Reshaping a nanobody's grip on a DUF1266 domain

The target is a DUF1266 domain-containing protein from Bacillota, and the chain used here may be only one domain of it. As the name says, this is a domain of unknown function. The binder is a nanobody of 119 residues, a single antibody domain that reads its target mostly through three loops, CDR1 to CDR3. Every structure and every outcome below is computed, and nobody has yet checked any of them at the bench.

Target sequence: MSREELTKIIMDLFKTNKSVEAKLNLIFGGEDYGTTLLEKYKKRMYKIFNPSDIVRTGFSLEEAQRALSEFADICDSGRWYGDLALYFAECATDFTMCYGDINEKFYDVLGDAYHDAIVIAGKDEELYQLWKDRLEYILHEFSGFGWGMGDYITEEYYSLPWIEEE

Starting binder: QVQLVESGGGLVQAGGSLRLSCAASGITLRNYVVGWYRQAPGKERELVAGILVSIGLTYYADSVKGRFTISRDNAKNTVYLQMNSLKPEDTAVYYCAAKDVAGTEYAYWGQGTQVTVSS

Here is the predicted structure of the unmutated complex.
Amino acid sequence: MSREELTKIIMDLFKTNKSVEAKLNLIFGGEDYGTTLLEKYKKRMYKIFNPSDIVRTGFSLEEAQRALSEFADICDSGRWYGDLALYFAECATDFTMCYGDINEKFYDVLGDAYHDAIVIAGKDEELYQLWKDRLEYILHEFSGFGWGMGDYITEEYYSLPWIEEE
Amino acid sequence: QVQLVESGGGLVQAGGSLRLSCAASGITLRNYVVGWYRQAPGKERELVAGILVSIGLTYYADSVKGRFTISRDNAKNTVYLQMNSLKPEDTAVYYCAAKDVAGTEYAYWGQGTQVTVSS
Repeated sequence: MSREELTKIIMDLFKTNKSVEAKLNLIFGGEDYGTTLLEKYKKRMYKIFNPSDIVRTGFSLEEAQRALSEFADICDSGRWYGDLALYFAECATDFTMCYGDINEKFYDVLGDAYHDAIVIAGKDEELYQLWKDRLEYILHEFSGFGWGMGDYITEEYYSLPWIEEE
Repeated sequence: QVQLVESGGGLVQAGGSLRLSCAASGITLRNYVVGWYRQAPGKERELVAGILVSIGLTYYADSVKGRFTISRDNAKNTVYLQMNSLKPEDTAVYYCAAKDVAGTEYAYWGQGTQVTVSS
């Protein structure tokens, strides 16, 4: 296969597949593209967690998870994915404060997203500093929260290498 | 096993009142959205009222707003639909249904209770 034939195949995939387009643009577009794409997914996430009438229209945790997994496919667990995972956890935290206790699956998913952000922040002190207030917001809101979640979030946060224990 | 049991239906004259009950077993409704649906013969099932049981947030269809009131009793694991100023067009089988707040579809349905409003 020639370079020209391979280039044509890649360009055809780029033009016909949104996921390939986004991934290639992130590789070559750098910080500005990543920031723009992240903002798009944050707006989508916000809309899902903030329905106009939750009783009538409902809420779909599955749609929120799908947005996160789509973005993960583009970003491979990098700083961009970590930022959206943390945003997911923030939205879910706000949802809990607004609507009360939800269910075990909801909190398992929230905890998993928080964990993903913790792992990424644990590898990069600069990201930790950038996300510190957001990570601590979730920690504070779940302080003393029902069995399991308060302890889980606390354990995750204090697993970070950048945290001095008292 | 999960059961939702409706009761309180019956025959009533226009302008009258009925109170429907939806008693649950096998789940705790506090963590659910409970909806009252109705279906008249040959018509599609429609949501008439709903409640997020945990905080008491409610929804009413325009056709019943001001006439129907949904409420809860967490101690009895029961949701109620008070139906006042009933009209012949309210005639239907009424179903209660429960949906996990984080779910996409109503997972549990009652067998239904007939409400008939005569002229």

Both chains are numbered sequentially from their first residue, so the nanobody does not follow an antibody numbering scheme. The site on the target is built from two stretches. One is the loop from Asp53 to Ser60, running into a helix at Leu61. The other is a helix carrying Phe95 and Tyr99, then a short loop through Ile102 and Asn103, then Lys105 and Phe106. The surface is largely greasy, with charges from Asp53, Arg56 and Lys105 around it. In the starting model, binder CDR2 residues Leu52 and Ile55 lie against target Tyr99, while Leu57 and Tyr59 cover Val55. In CDR3, Val101 meets Ile54 and Ile102, Ala102 meets Phe59, and Asp100 hydrogen-bonds to Asn103.

1. The mutation is L52A, in CDR2, where Leu52 rests against target Tyr99. The predicted outcome for binding is a decline, so the template stays as it was. Ala52 makes only light contact with Ile54, Val55 and Tyr99. Binder Lys99 gains hydrogen bonds to the backbone of Ile54 and Val55, but contacts from Leu57, Asp100 and Val101 are lost. Alanine is probably too small to fill leucine's place.

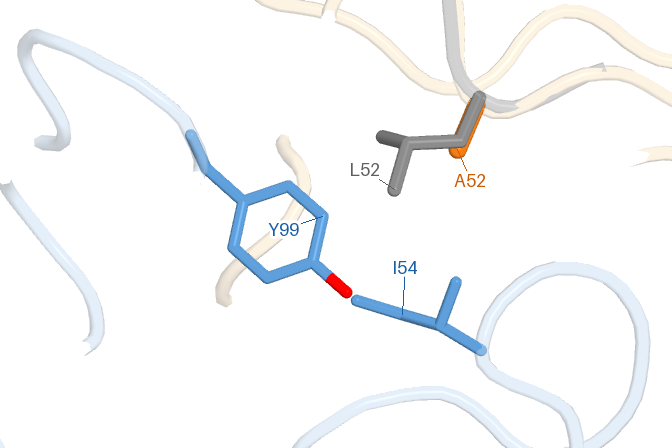
Close-up of L52A with target residues Ile54 and Tyr99, the old binder laid onto the new pose; the old side chain is gray, the new one orange and the target blue. Only one of the repeated predictions is pictured each time, with dashes for its possible hydrogen bonds; only those that persist from model to model count as bonds in the text.

2. Next comes Y59Q, at the far end of CDR2, where Tyr59 covers target Val55 and Arg56. Predicted engagement of the target by the Y59Q variant wanes sharply, and the mutation is dropped. The model gives no trustworthy placement of this complex, so glutamine's own contacts cannot be read. A likely reason is that glutamine is polar and has no aromatic ring to lay over Val55 and Arg56.

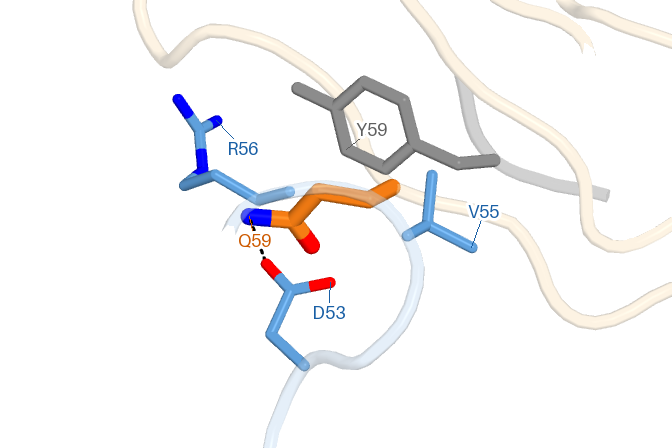
Close-up of Y59Q with target residues Asp53, Val55 and Arg56.

3. This round turns to CDR3 with G103V. Gly103 has only a glancing contact with target Phe59. The binder with G103V is predicted to be a stronger hit than the template, and Val103 is carried forward. The backbone of residue 103 now hydrogen-bonds with the backbone of Phe59. The valine side chain does not make that bond itself; it may help by leaving the loop less floppy than glycine does.

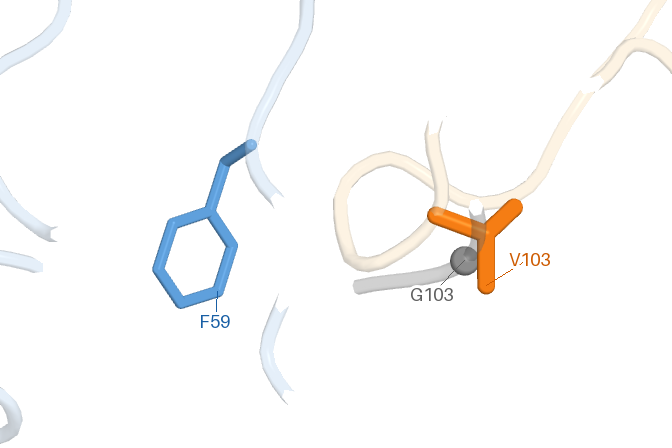
Close-up of G103V with target residue Phe59.

4. Two mutations arrive together, L57I in CDR2 and V103R in CDR3. Leu57 packs against target Val55, and Val103 holds the backbone pairing with Phe59. Summary for L57I/V103R: the predicted direction of binding is steeply downward, and the template is kept. No reliable pose emerges, and the pair cannot be split into separate effects. One possible contributor is the long, charged arginine replacing a small greasy side chain.

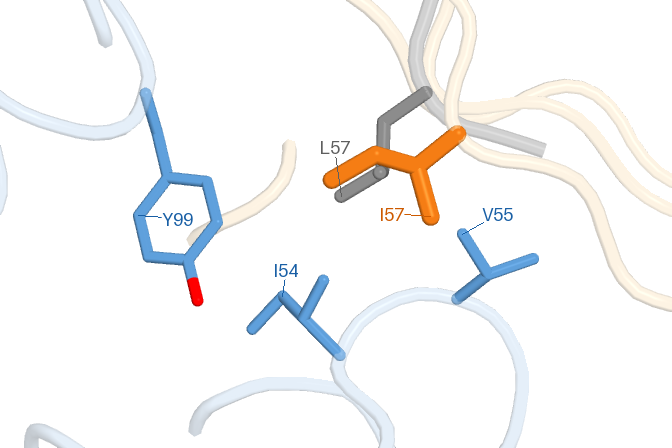
Close-up of L57I with target residues Ile54, Val55 and Tyr99.

5. Position 52 is revisited with L52I, again replacing the leucine that sits on target Tyr99. After L52I, the binder is expected to show a large loss in affinity relative to the template, which therefore stands. The pose is too uncertain to show what Ile52 touches. Isoleucine matches leucine in size and greasiness, so the likely culprit is shape: it branches closer to the backbone.

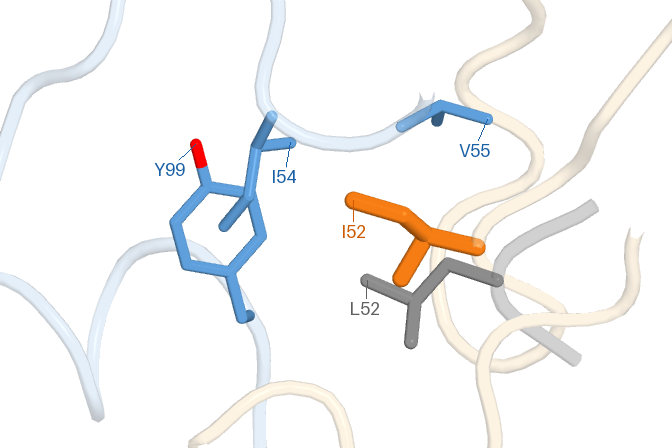
Close-up of L52I with target residues Ile54, Val55 and Tyr99.

6. Y59F removes a single hydroxyl from Tyr59, which covers target Val55 and Arg56. The mutation appears to impair predicted binding, and it is not kept. Yet Phe59 still packs on Val55 and Arg56, and reaches Asp53 as well. The listed contacts therefore do not explain the decline. The lost hydroxyl may matter simply because it is polar and its neighborhood includes charged residues.

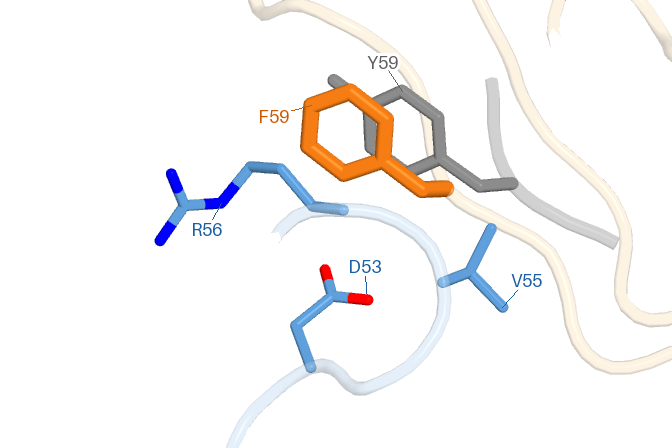
Close-up of Y59F with target residues Asp53, Val55 and Arg56.

7. A further mutation at position 52 is L52V, which trims the leucine facing target Tyr99 by one carbon. The predicted outcome for binding is a steep decline, and Leu52 remains in the template. As the complex is not modelled with confidence, there are no new contacts to interpret. Valine is shorter than leucine, so it probably reaches Tyr99 less well.

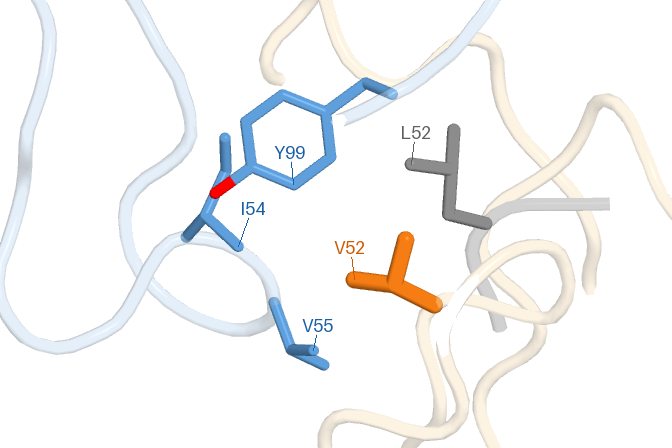
Close-up of L52V with target residues Ile54, Val55 and Tyr99.

8. L57W/V103F enlarges two positions at once: Leu57, which lies on target Val55, and Val103, whose backbone pairs with that of Phe59. Predicted engagement of the target by the double variant wanes badly, so neither mutation is retained. The model cannot settle how this binder would sit. Crowding from two bulky aromatic rings is a plausible cause, though which one matters more is unknown.

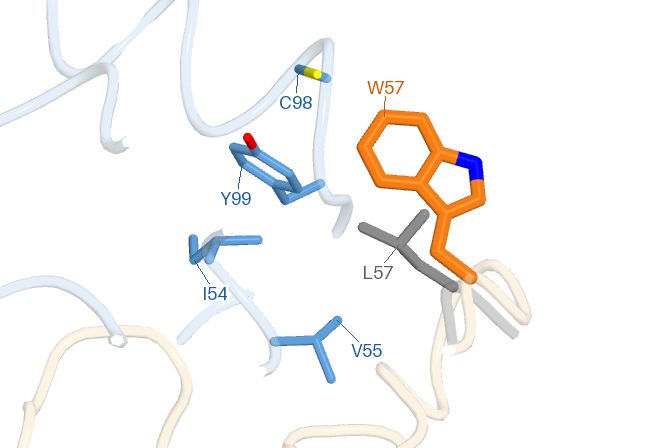
Close-up of L57W with target residues Ile54, Val55, Cys98 and Tyr99.

9. Y106F takes the hydroxyl off Tyr106, a CDR3 residue that only grazes target Val55. The binder with Y106F is predicted to be a much weaker hit than the template, and the tyrosine stays. Phe106 has no steady contact with the target. Such a slight contact does not account for so large a drop; the polar hydroxyl may do some work that the contacts do not show.

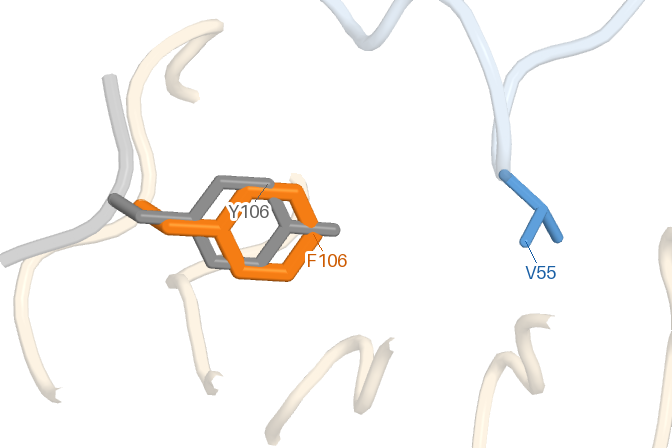
Close-up of Y106F with target residue Val55.

10. D100E lengthens an acidic side chain in CDR3. Asp100 hydrogen-bonds to target Asn103. Summary for D100E: the predicted direction of binding is downward, and Asp100 stays. Glu100 keeps both the negative charge and the hydrogen bond to Asn103, so the contacts alone do not explain the result. Glutamate's extra length may simply fit less comfortably here.

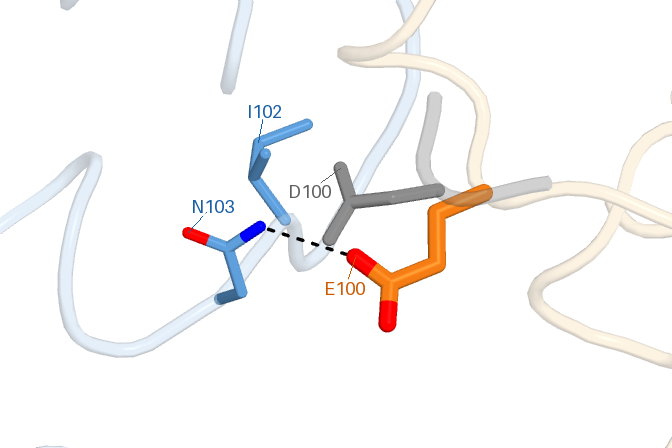
Close-up of D100E with target residues Ile102 and Asn103.

11. Y59W and Y106R are made together. Tyr59 covers target Val55 and Arg56, while Tyr106 brushes Val55. After Y59W/Y106R, the binder is expected to show a large loss in affinity relative to the template, which is left alone. No dependable pose is available, and the two effects cannot be separated. Both changes remove a tyrosine hydroxyl, and the second also adds a positive charge, which may suit greasy Val55 poorly.

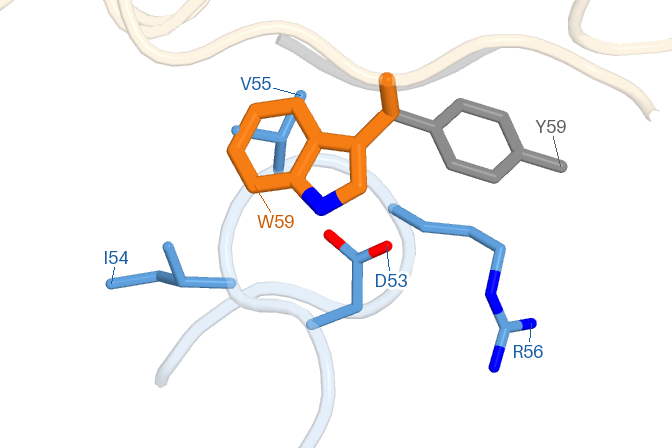
Close-up of Y59W with target residues Asp53, Ile54, Val55 and Arg56, the variant laid onto the earlier design's pose.

12. L57Y is tried alone in CDR2, where Leu57 packs on target Val55. The mutation appears to improve predicted binding, and Tyr57 joins Val103 in the template. Tyr57 hydrogen-bonds to Asp53 and packs on Asp53, Ile54 and Val55, and neighboring Tyr59 now packs on Asp53 too. Tyrosine probably suits this spot because it offers both an aromatic ring for the greasy residues and a polar group for the acidic one.

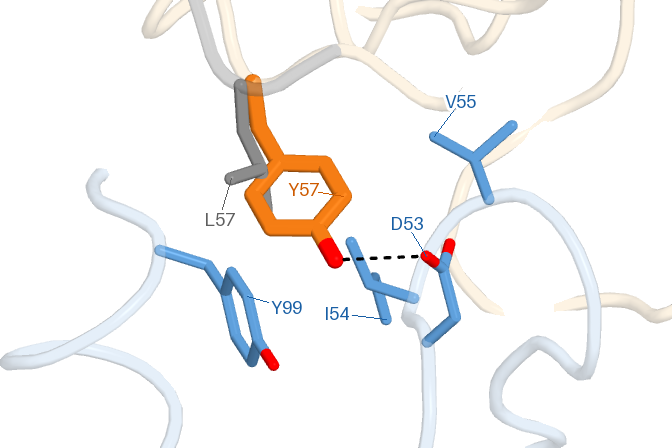
Close-up of L57Y with target residues Asp53, Ile54, Val55 and Tyr99.

13. I51L/L52P changes two adjacent CDR2 residues. Ile51 touches target Val55 only lightly, and Leu52 packs on Tyr99. The predicted outcome for binding is a severe decline, and both original residues are kept. The complex cannot be placed confidently. Proline is rigid and smaller than leucine, so it may disturb the loop as well as the contact, but the pairing leaves the blame unassigned.

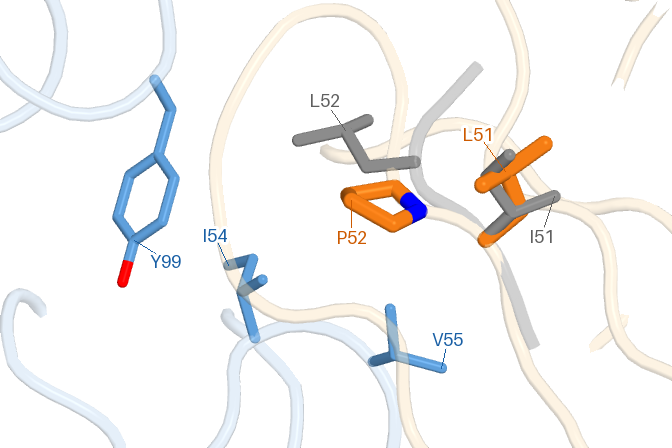
Close-up of L52P and I51L with target residues Ile54, Val55 and Tyr99, the variant laid onto the earlier design's pose.

14. S54T in CDR2 is paired with A102I in CDR3. Ser54 barely meets target Tyr99; Ala102 packs on Phe59 and shares a backbone-to-backbone hydrogen bond with Leu61. Predicted engagement of the target by S54T/A102I intensifies, and both mutations enter the template. Ile102 keeps the backbone bond and spreads over Phe59, Leu61, Lys105 and Phe106, while Thr54 adds faint contacts with Gly100 and Asp101. The larger greasy side chain at 102 is a likely contributor, but the two mutations were not tested apart.

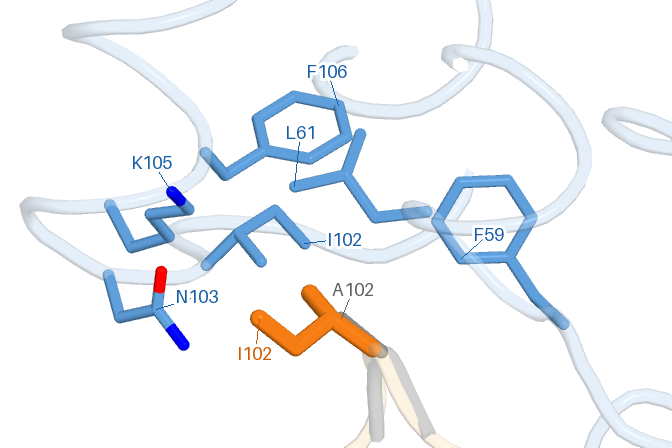
Close-up of A102I with target residues Phe59, Leu61, Ile102, Asn103, Lys105 and Phe106.

15. Y59I is combined with T104R. Tyr59 packs on target Asp53, Val55 and Arg56, and Thr104 lightly touches the stretch from Thr57 to Ser60. The binder with Y59I/T104R is predicted to be a far weaker hit than the template, which is retained. Arg104 forms a salt bridge with Glu63 and hydrogen bonds to the backbone of Thr57 and Gly58. However, Ile59 keeps only Val55, and Tyr57 loses its contacts with Asp53 and Val55. The new charge pairing probably does not repay what the aromatic cluster loses.

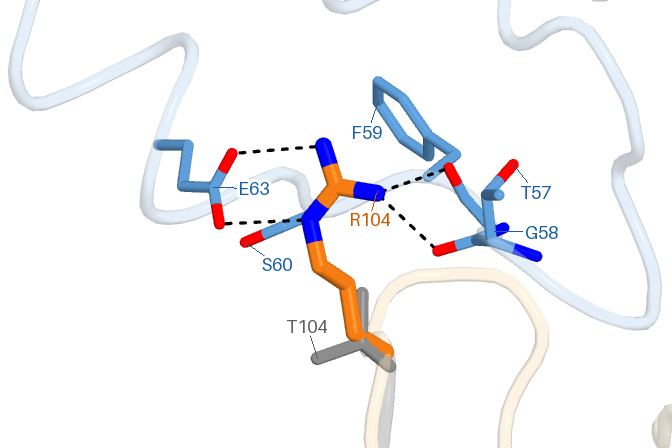
Close-up of T104R with target residues Thr57, Gly58, Phe59, Ser60 and Glu63.

16. I102H replaces the isoleucine that packs on target Phe59, Leu61, Lys105 and Phe106. Summary for I102H: the predicted direction of binding is sharply downward, and Ile102 stays. The model offers no firm pose from which to read histidine's contacts. Histidine is more polar than isoleucine, which probably suits this mostly greasy pocket badly.

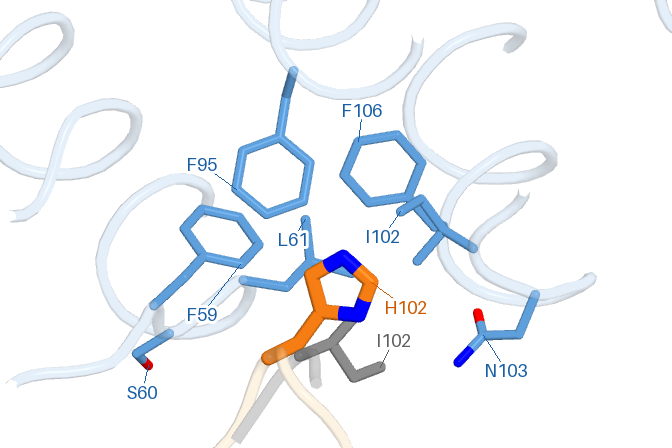
Close-up of I102H with target residues Phe59, Ser60, Leu61, Phe95, Ile102, Asn103 and Phe106, the variant laid onto the earlier design's pose.

17. V101I adds one carbon to a CDR3 residue that packs on target Ile54 and Ile102. After V101I, the binder is expected to show near parity in affinity with the template, so the valine is left in place. Ile101 keeps both contacts and adds Phe95 and Tyr99. The extra greasy contact apparently brings no clear net gain.

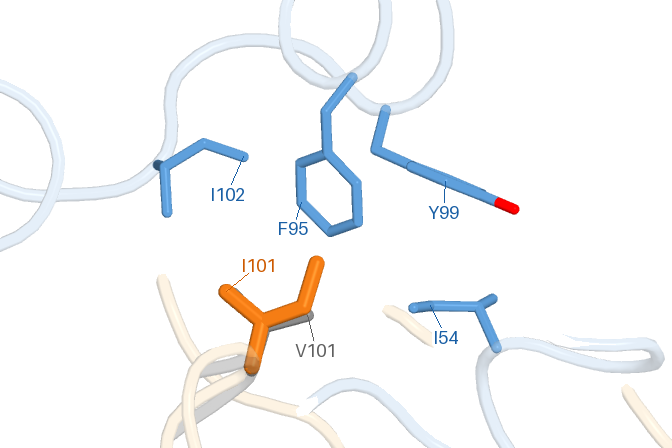
Close-up of V101I with target residues Ile54, Phe95, Tyr99 and Ile102.

18. L52V is made again, now on a template that also carries Tyr57, Thr54 and Ile102. Here Leu52 packs on target Ile54 and Tyr99. The mutation appears to impair predicted binding severely, and leucine is kept. Val52 holds Tyr99 but loses Ile54, and Val101 lets go of Ile54 as well. New contacts elsewhere, including a hydrogen bond from Thr54 to the backbone of Tyr99, do not compensate. Valine's shorter reach is again the likely reason.

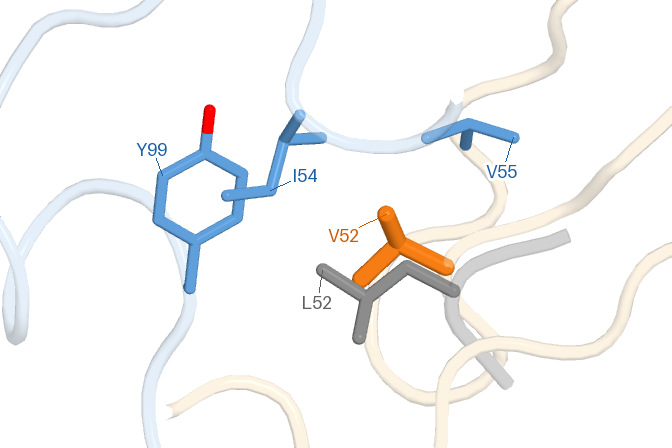
Close-up of L52V with target residues Ile54, Val55 and Tyr99.

The best design overall is the template that entered this last round, carrying S54T, L57Y, A102I and G103V.

Final binder: QVQLVESGGGLVQAGGSLRLSCAASGITLRNYVVGWYRQAPGKERELVAGILVTIGYTYYADSVKGRFTISRDNAKNTVYLQMNSLKPEDTAVYYCAAKDVIVTEYAYWGQGTQVTVSS

It is predicted to bind far better than the starting design, and its modelled interface is confident. Beyond the contacts already described, CDR1 contributes too: binder Asn31 hydrogen-bonds to the backbone of target Ile102, and Val33 packs on Val55.

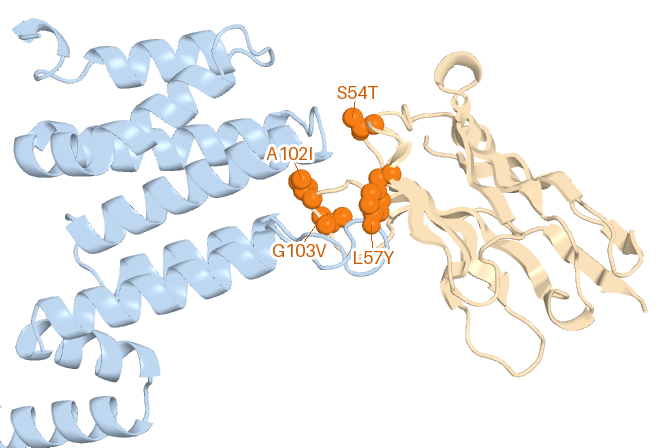
The whole final complex, with the target pale blue, the binder pale orange and the side chains that differ from the start shown as orange spheres.

What this target wants from a binder, as far as the predictions go, is a greasy core with a few well-placed polar groups. Position 52 favors leucine against Ile54 and Tyr99; alanine, isoleucine and valine all fare worse there on their own. Position 59 favors tyrosine over Val55 and Arg56, since even phenylalanine costs something, and tryptophan and isoleucine failed only in company. Position 57 also favors tyrosine, which reaches Asp53 while covering Ile54 and Val55. In CDR3, position 102 favors a greasy side chain such as isoleucine over histidine, although isoleucine's gain over alanine was shared with S54T. Position 103 favors valine over glycine, with its backbone paired to Phe59; arginine and phenylalanine were tried there only alongside changes at 57. Position 100 favors aspartate over glutamate, position 106 favors tyrosine over phenylalanine for reasons the contacts do not reveal, and position 101 accepts valine or isoleucine equally. The predictions advise against trimming or reshaping Leu52, stripping hydroxyls from Tyr59 or Tyr106, and putting a polar ring at 102. They also caution against counting on a new salt bridge to rescue a disrupted aromatic cluster, though whether T104R would help with Tyr59 intact remains open.